The starting design was a nanobody (VHH) that sat against a largely helical surface of a thioesterase from unclassified Flavobacteriaceae. All structures and outcomes described here were computed by a structure prediction model, not measured, and real binding may differ.

Target sequence: MKSYNMTTEVLPEHIDALGHVNNIQYLYWVQYAAHNHWEALIQNIDKPLGVWVVRSHSITYKQAALMGDTLTLKTHVKQSRGVLSERIVEIFNAEQKLLAVCSTQWCYINPINQKPELIPDSILDLFE

Starting nanobody: QVQLVESGGGLVQAGGSLRLSCAASGRRSMAATMAWFRQAPGKEREFVAAVDFLFITKYADSVKGRFTISRDNAKNTVFLQMNSLKPEDTAVYYCAADRYLPNMYDEEGYDYWGQGTQVTVSS

Backbone model:
Amino acid sequence: MKSYNMTTEVLPEHIDALGHVNNIQYLYWVQYAAHNHWEALIQNIDKPLGVWVVRSHSITYKQAALMGDTLTLKTHVKQSRGVLSERIVEIFNAEQKLLAVCSTQWCYINPINQKPELIPDSILDLFE
Amino acid sequence: QVQLVESGGGLVQAGGSLRLSCAASGRRSMAATMAWFRQAPGKEREFVAAVDFLFITKYADSVKGRFTISRDNAKNTVFLQMNSLKPEDTAVYYCAADRYLPNMYDEEGYDYWGQGTQVTVSS
């Protein structure tokens, strides 16, 4: 199964009044990683494709990120069934410590009628 | 392949306002980040503002409080509302876009560029 890595930096605007990264910011990073992985997988596909809409997030915060950290976001699609795909995003600091883990349920949507659509085999093959 | 077309430039007096727009088209025209850069005569192109698909924005210090960037994800279109314009804002304004999330300030992170639209602010 294919995985994707990206890096990002913890900036002052990410820090809350207690000096820790805002918990909502982790979900932005989760969605950035998912976006970049999808774009990398489809970069050579010219055909119209469905769009992904979040059904749910389940995130566990293990250790705080610190201002100035360079984070590594690692992501893969764990499984897909019908119209749904489960994506895992893991967030690490520069010392390779796991800071957070998120499982996201993504729904494949037909952009014309905006209804859930079965994930085509050609798309499932991209995740392998 | 993404094509960017800017519009809305022109001549305006100092203190006035302009609204720029930039539409992205192509087979897959979804952009992770859309941005505006500008280049005054004899100067290097500089960052103005950017917005990502989750609506996170960044602004150059010189335009904060005066310019507002926004986007319409369904139309893959970015806008720049420019208020309280100064003669120093005179430049060619370029729309830029990328499929991946770049460092928003760094022009090297953008793969696609428009041809630019002239903004002229008279004293």

Residues were numbered sequentially along each chain, not by an antibody scheme. In CDR2, Asp52, Phe53, Leu54 and Ile56 covered target Tyr28, Gln31, Tyr32 and His35, while Lys58 formed a salt bridge with target Glu13. CDR3 lay along the same helix, and the CDR1 arginines paired with target Glu39 and Asp46. Each trial made substitutions in the parent sequence, meaning the best nanobody so far, and was compared with it.

Trial 1 changed Arg27 to His, Arg28 to Val, Phe53 to Ile and Leu54 to His. The arginines had formed salt bridges with target Asp46 and Glu39, respectively, and both CDR2 residues had touched target Tyr32. Predicted affinity fell sharply, and the variant could not be placed reliably. Lost charge pairing and altered packing may both have contributed.

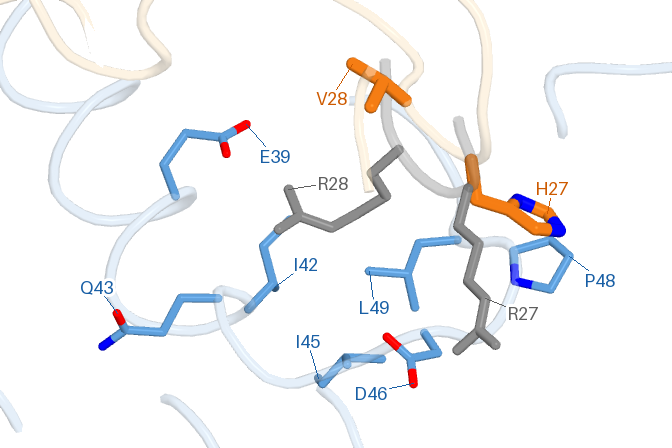
Arg28 to Val and Arg27 to His, overlaid on the parent pose near target Glu39 and Asp46, with old side chains gray, new ones orange and target residues blue. Each close-up shows one of several predicted models, with close polar atoms joined by dashes; the text follows the consensus of the predictions, so the two can differ.

Trial 2 changed Leu101, which lay against target Tyr32, to Ile, and Tyr110, which had no steady contact, to Phe. The variant was a far better predicted binder and became the parent sequence. Ile101 kept the Tyr32 contact and added a backbone hydrogen bond to target Asn36, although binder Lys58 lost its salt bridge. The β-branched isoleucine may have steadied the loop, but neither substitution was tested alone.

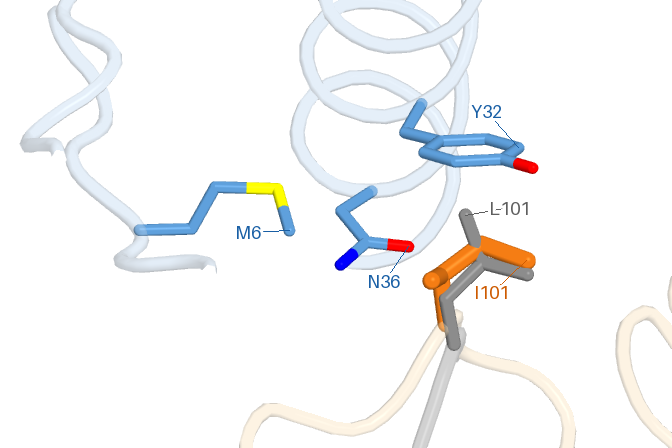
Leu101 to Ile beside target Met6, Tyr32 and Asn36.

Trial 3 combined Phe53 to Leu, Leu54 to Tyr, Tyr100 to Glu and Ile101 to Arg. Tyr100 had rested on target Asn36, Glu39 and Ala40, and the others around target Tyr32. A large predicted loss followed, with no dependable pose. One possible cause was repulsion between the new glutamate and target Glu39.

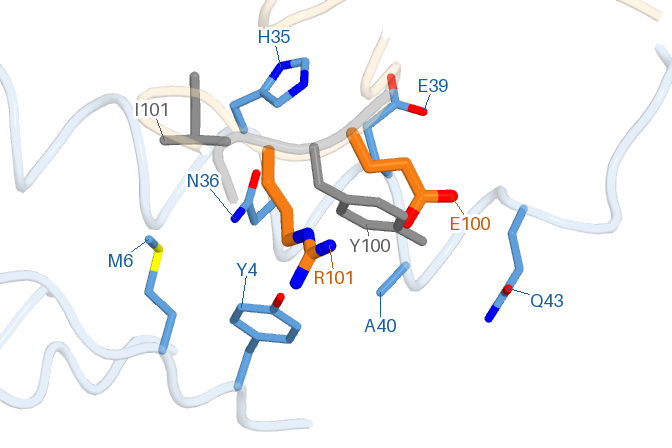
Tyr100 to Glu and Ile101 to Arg, overlaid on the parent pose near target Asn36 and Glu39.

Trial 4 changed Arg28 to Lys, Asp52 to Tyr, Phe53 to Leu and Ile56 to Leu. In this parent, Arg28 only grazed target Ile45, Asp46 and Leu49. Asp52 hydrogen-bonded to target Tyr32, Phe53 met Tyr32 and His35, and Ile56 met target Tyr28. Predicted affinity fell steeply and the placement became uncertain, perhaps because a bulky residue at position 52 crowded Tyr32.

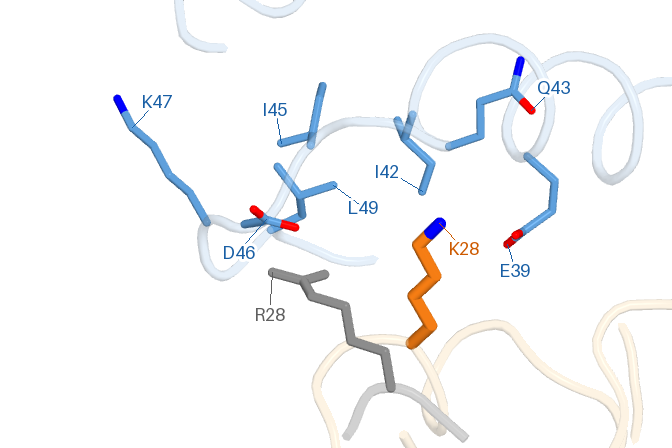
Arg28 to Lys near target Glu39, Ile45 and Asp46.

Trial 5 changed Met30, which had no stable contact, to Ser, and Asn103, which brushed target Met6 and Thr7, to Phe. This was a much poorer predicted binder without a reliable pose. Such sparse contacts did not explain the loss.

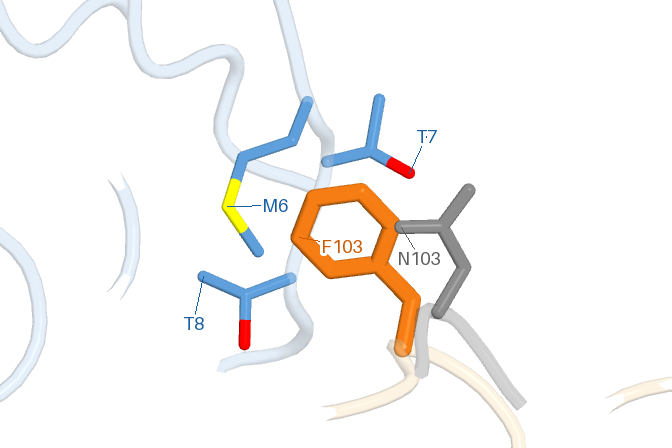
Asn103 to Phe, overlaid on the parent pose near target Met6, Thr7 and Thr8.

Trial 6 paired Arg28 to Ile with Asn103 to Phe, both at positions that touched the target only lightly. The predicted loss was large, and the interface was unresolved. Removing a positive charge near target Asp46 may have played a part.

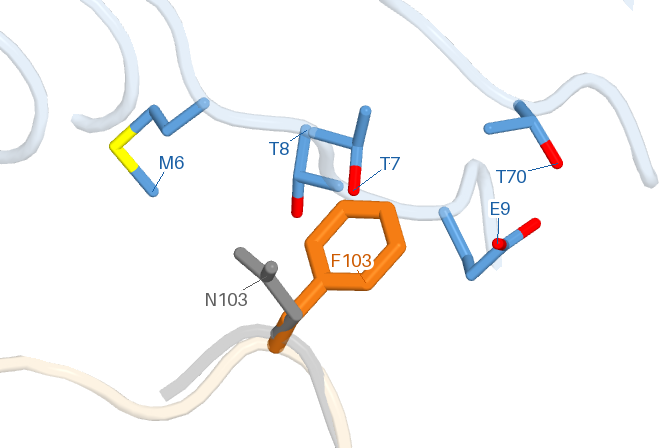
Asn103 to Phe, overlaid on the parent pose near target Met6, Thr8 and Glu9.

Trial 7 changed Tyr100 to Ile and Asn103 to Phe, replacing the ring that lay on target Asn36, Glu39 and Ala40 and the amide near target Thr7. Predicted affinity fell far below the parent's. No trustworthy pose emerged to show which substitution mattered.

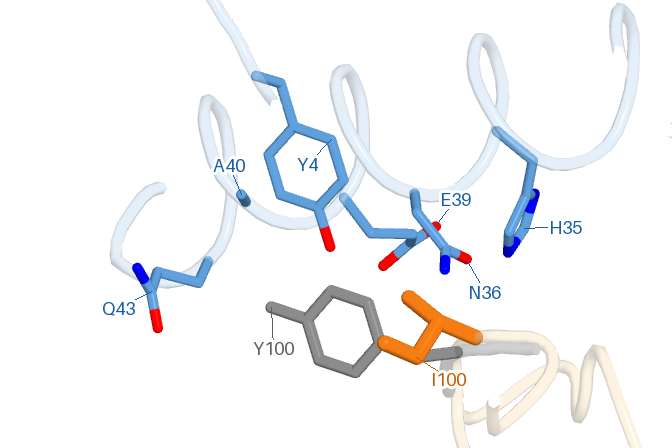
Tyr100 to Ile, overlaid on the parent pose near target Asn36, Glu39 and Ala40.

Trial 8 changed Asp52, the hydrogen-bond partner of target Tyr32, to Glu, and Leu54, which contacted target Tyr28, Gln31 and Tyr32, to Ile. The result was a far poorer predicted binder with an uncertain placement. Both substitutions preserved chemical character, suggesting that side-chain length or branching mattered at one or both positions.

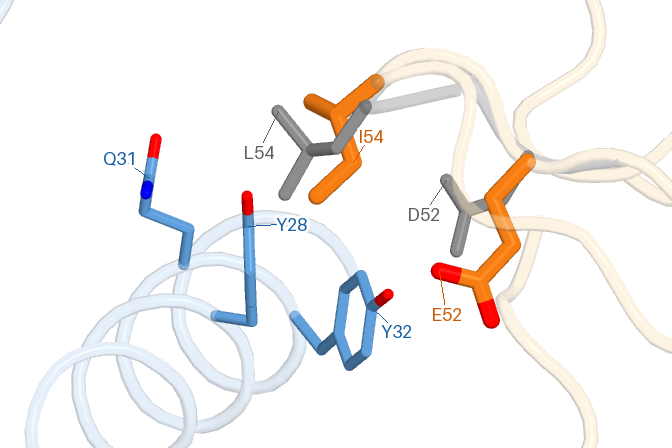
Leu54 to Ile and Asp52 to Glu, overlaid on the parent pose near target Tyr28, Gln31 and Tyr32.

Trial 9 introduced Arg28 to Gln, Ile56 to Leu, Ile101 to Met and Asn103 to Ala. Ile56 had touched target Tyr28 and Ile101 target Tyr32 and Asn36, while the others were peripheral. Predicted affinity dropped heavily, leaving no credible pose. More flexible replacements for the isoleucines may have fitted the target tyrosines less well.

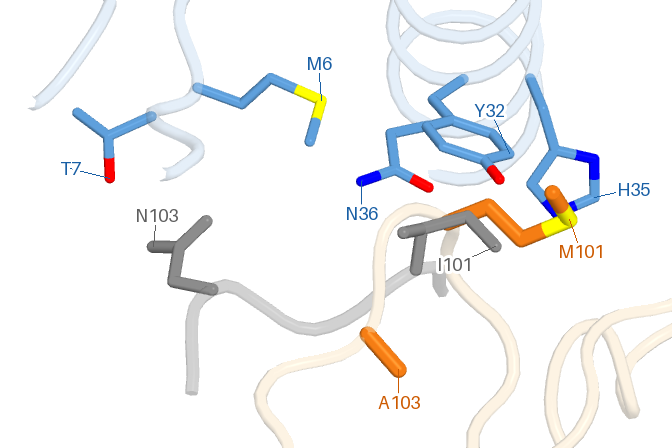
Ile101 to Met and Asn103 to Ala, overlaid on the parent pose near target Met6, Tyr32 and Asn36.

Trial 10 changed the peripheral Arg28 to His, along with Asp52 to Met, Phe53 to Glu and Ile56 to Val in the patch covering target Tyr28, Tyr32 and His35. It brought a large predicted loss and no settled interface. Removing a hydrogen-bond partner and putting a charge where a ring had packed were plausible causes.

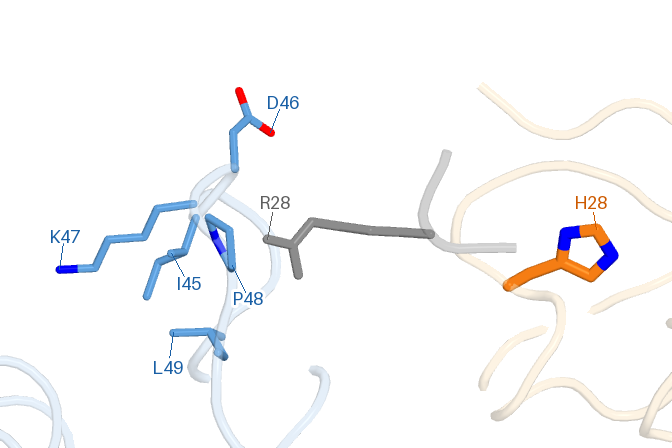
Arg28 to His, overlaid on the parent pose near target Ile45, Asp46 and Leu49.

Trial 11 combined Arg28 to Gly, Leu54 to Ser, Ile56 to Leu and Tyr100 to His. Arg28 had made only glancing contacts, Leu54 and Ile56 had shared target Tyr28, and Tyr100 had reached target Asn36, Glu39 and Ala40. The variant was a much poorer predicted binder and could not be positioned reliably. A small, polar serine probably could not replace the leucine's packing, though its effect was not isolated.

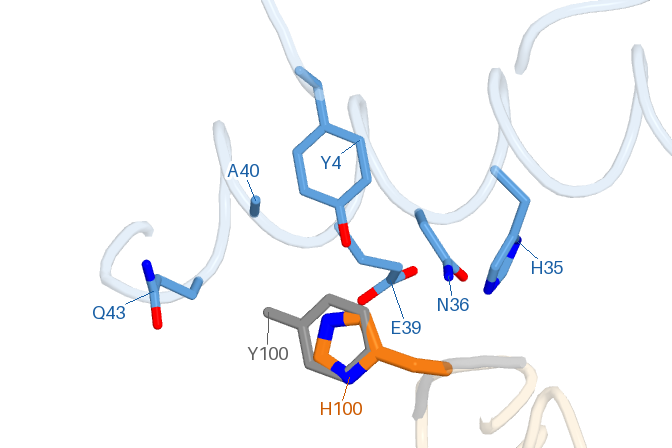
Tyr100 to His, overlaid on the parent pose near target Asn36, Glu39 and Ala40.

Trial 12 changed Asp52 to Ile, Leu54 to Val, Tyr100 to Val and Asn103 to Gly. The first three had lined the target helix between Tyr28 and Ala40, and Asn103 had skimmed a target strand. Predicted affinity fell markedly, and the pose was doubtful. Smaller side chains and the loss of Asp52's hydrogen bond may have loosened the fit.

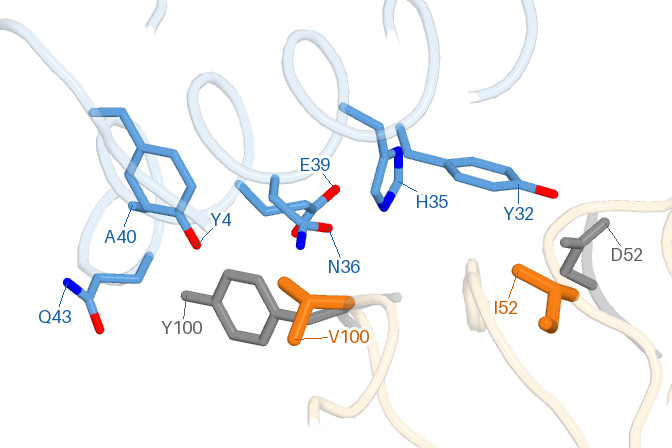
Tyr100 to Val and Asp52 to Ile, overlaid on the parent pose near target Tyr32, Asn36 and Glu39.

Trial 13 changed Met30 to Ser, Ala31 to Leu, Tyr100 to Ile and Gly109 to Glu. Only Tyr100 had made steady contacts, with target Asn36, Glu39 and Ala40. Predicted affinity rose, and all four substitutions entered the parent sequence. Ile100 still touched Asn36 and Glu39, the other three made no stable contact, and binder Lys58 regained its salt bridge with target Glu13. Ser30 and Ile100 had each appeared in a predicted loss alongside Phe103, so context seemed to matter, possibly through loop shape.

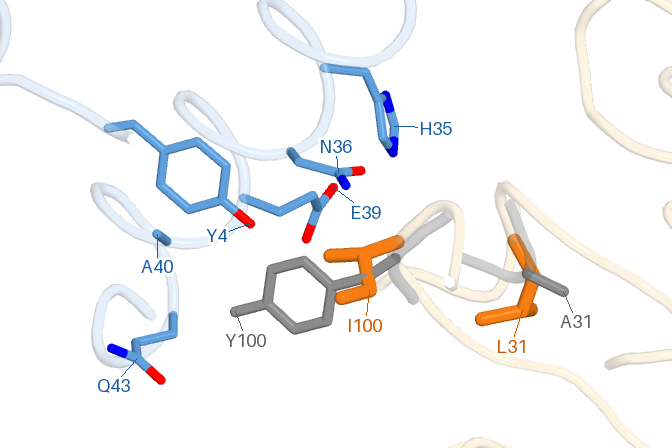
Tyr100 to Ile and Ala31 to Leu, with target His35, Asn36 and Glu39.

Trial 14 introduced Arg27 to Lys, Phe53 to Tyr, Arg99 to His and Asn103 to Arg. In the new parent, Arg27 paired with target Asp46, Phe53 met target Tyr32 and His35, Arg99 contacted target His35 and Glu39, and Asn103 hydrogen-bonded to target Thr7. A large predicted loss resulted, without a usable pose. With contacts altered in all three loops, no single cause could be assigned.

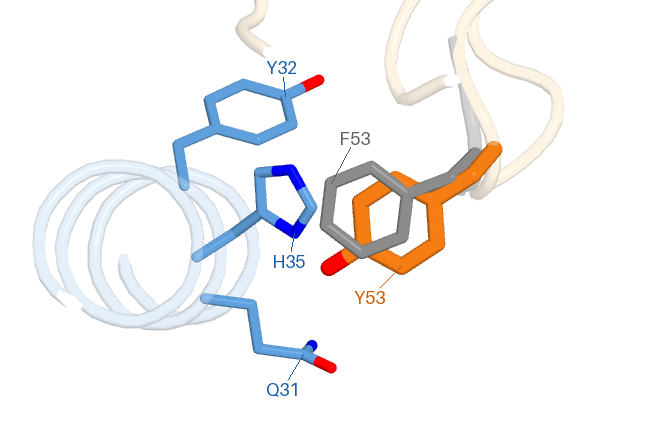
Phe53 to Tyr, overlaid on the parent pose near target Gln31, Tyr32 and His35.

Trial 15 changed Arg28 to Leu and Arg99 to Lys. Arg28 now formed a salt bridge with target Glu39 and leaned on target Ile42, while Arg99 also touched Glu39 and made a backbone hydrogen bond to target His35. Predicted affinity fell sharply, and the placement was unreliable. Leucine could not pair with Glu39, and lysine may have been an imperfect stand-in for the broader arginine.

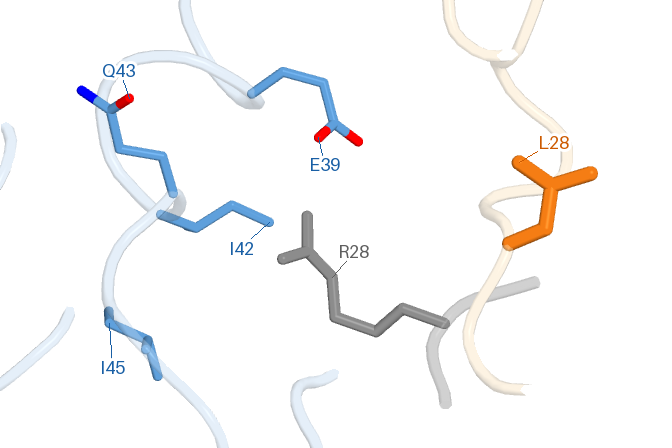
Arg28 to Leu, overlaid on the parent pose near target Glu39 and Ile42.

Trial 16 changed Pro102, which had no steady contact, to Thr, and Asn103, which hydrogen-bonded to target Thr7, to Phe. The variant was a better predicted binder, and both substitutions were kept. Phe103 packed against target Met6, Thr8 and Tyr32, while Thr102 made no stable contact. Binder Lys58 lost its salt bridge, and Ile100 its contact with target Glu39. The ring plausibly helped by bridging the target's strand and helix. However, Phe103 had accompanied large predicted losses in trials 5 to 7, so it may have needed the proline's removal or the substitutions of trial 13.

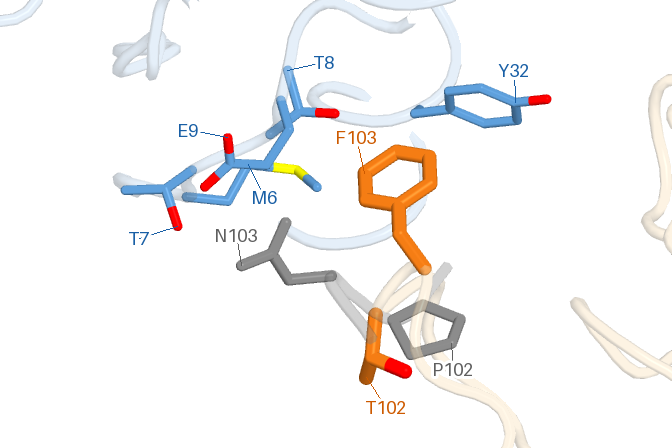
Asn103 to Phe and Pro102 to Thr, with target Met6, Thr8 and Tyr32.

This variant was the best overall, a far better predicted binder than the starting design, with a confidently modelled interface. It carried Met30 to Ser, Ala31 to Leu, Tyr100 to Ile, Leu101 to Ile, Pro102 to Thr, Asn103 to Phe, Gly109 to Glu and Tyr110 to Phe.

Final nanobody: QVQLVESGGGLVQAGGSLRLSCAASGRRSSLATMAWFRQAPGKEREFVAAVDFLFITKYADSVKGRFTISRDNAKNTVFLQMNSLKPEDTAVYYCAADRIITFMYDEEEFDYWGQGTQVTVSS

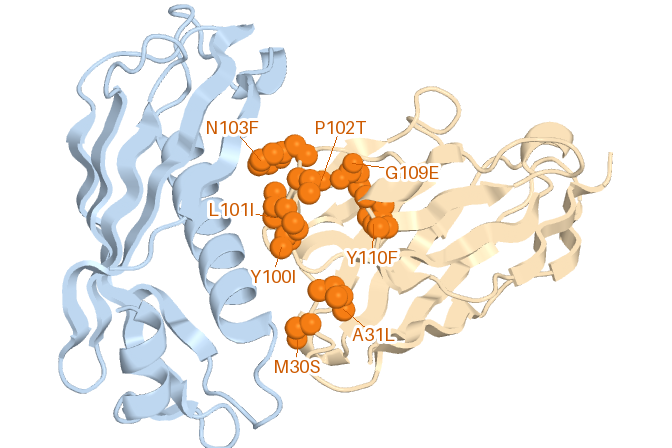
The final complex, with the target pale blue, the binder pale orange and side chains that differ from the start as orange spheres.

The predictions favored a binder that surrounded target Tyr32. From CDR2, this meant a short hydrogen-bond partner, Asp52, and hydrophobic Phe53 and Leu54, with Ile56 on neighboring target Tyr28. From CDR3, it meant aliphatic Ile100 and Ile101 at target Asn36 and Tyr32, and aromatic Phe103, in the company of Thr102, reaching target Met6 and Thr8. Arginines at binder positions 27 and 28 paired with target Asp46 and Glu39, while binder Ala32 and Arg99 held target His35. The Lys58 salt bridge appeared dispensable.

The predictions disfavored disturbing the CDR2 patch or these three arginines: every variant that did so was a much poorer predicted binder, even when its substitutions were conservative. Because substitutions always came in groups, these preferences applied to combinations and did not establish any single residue as essential.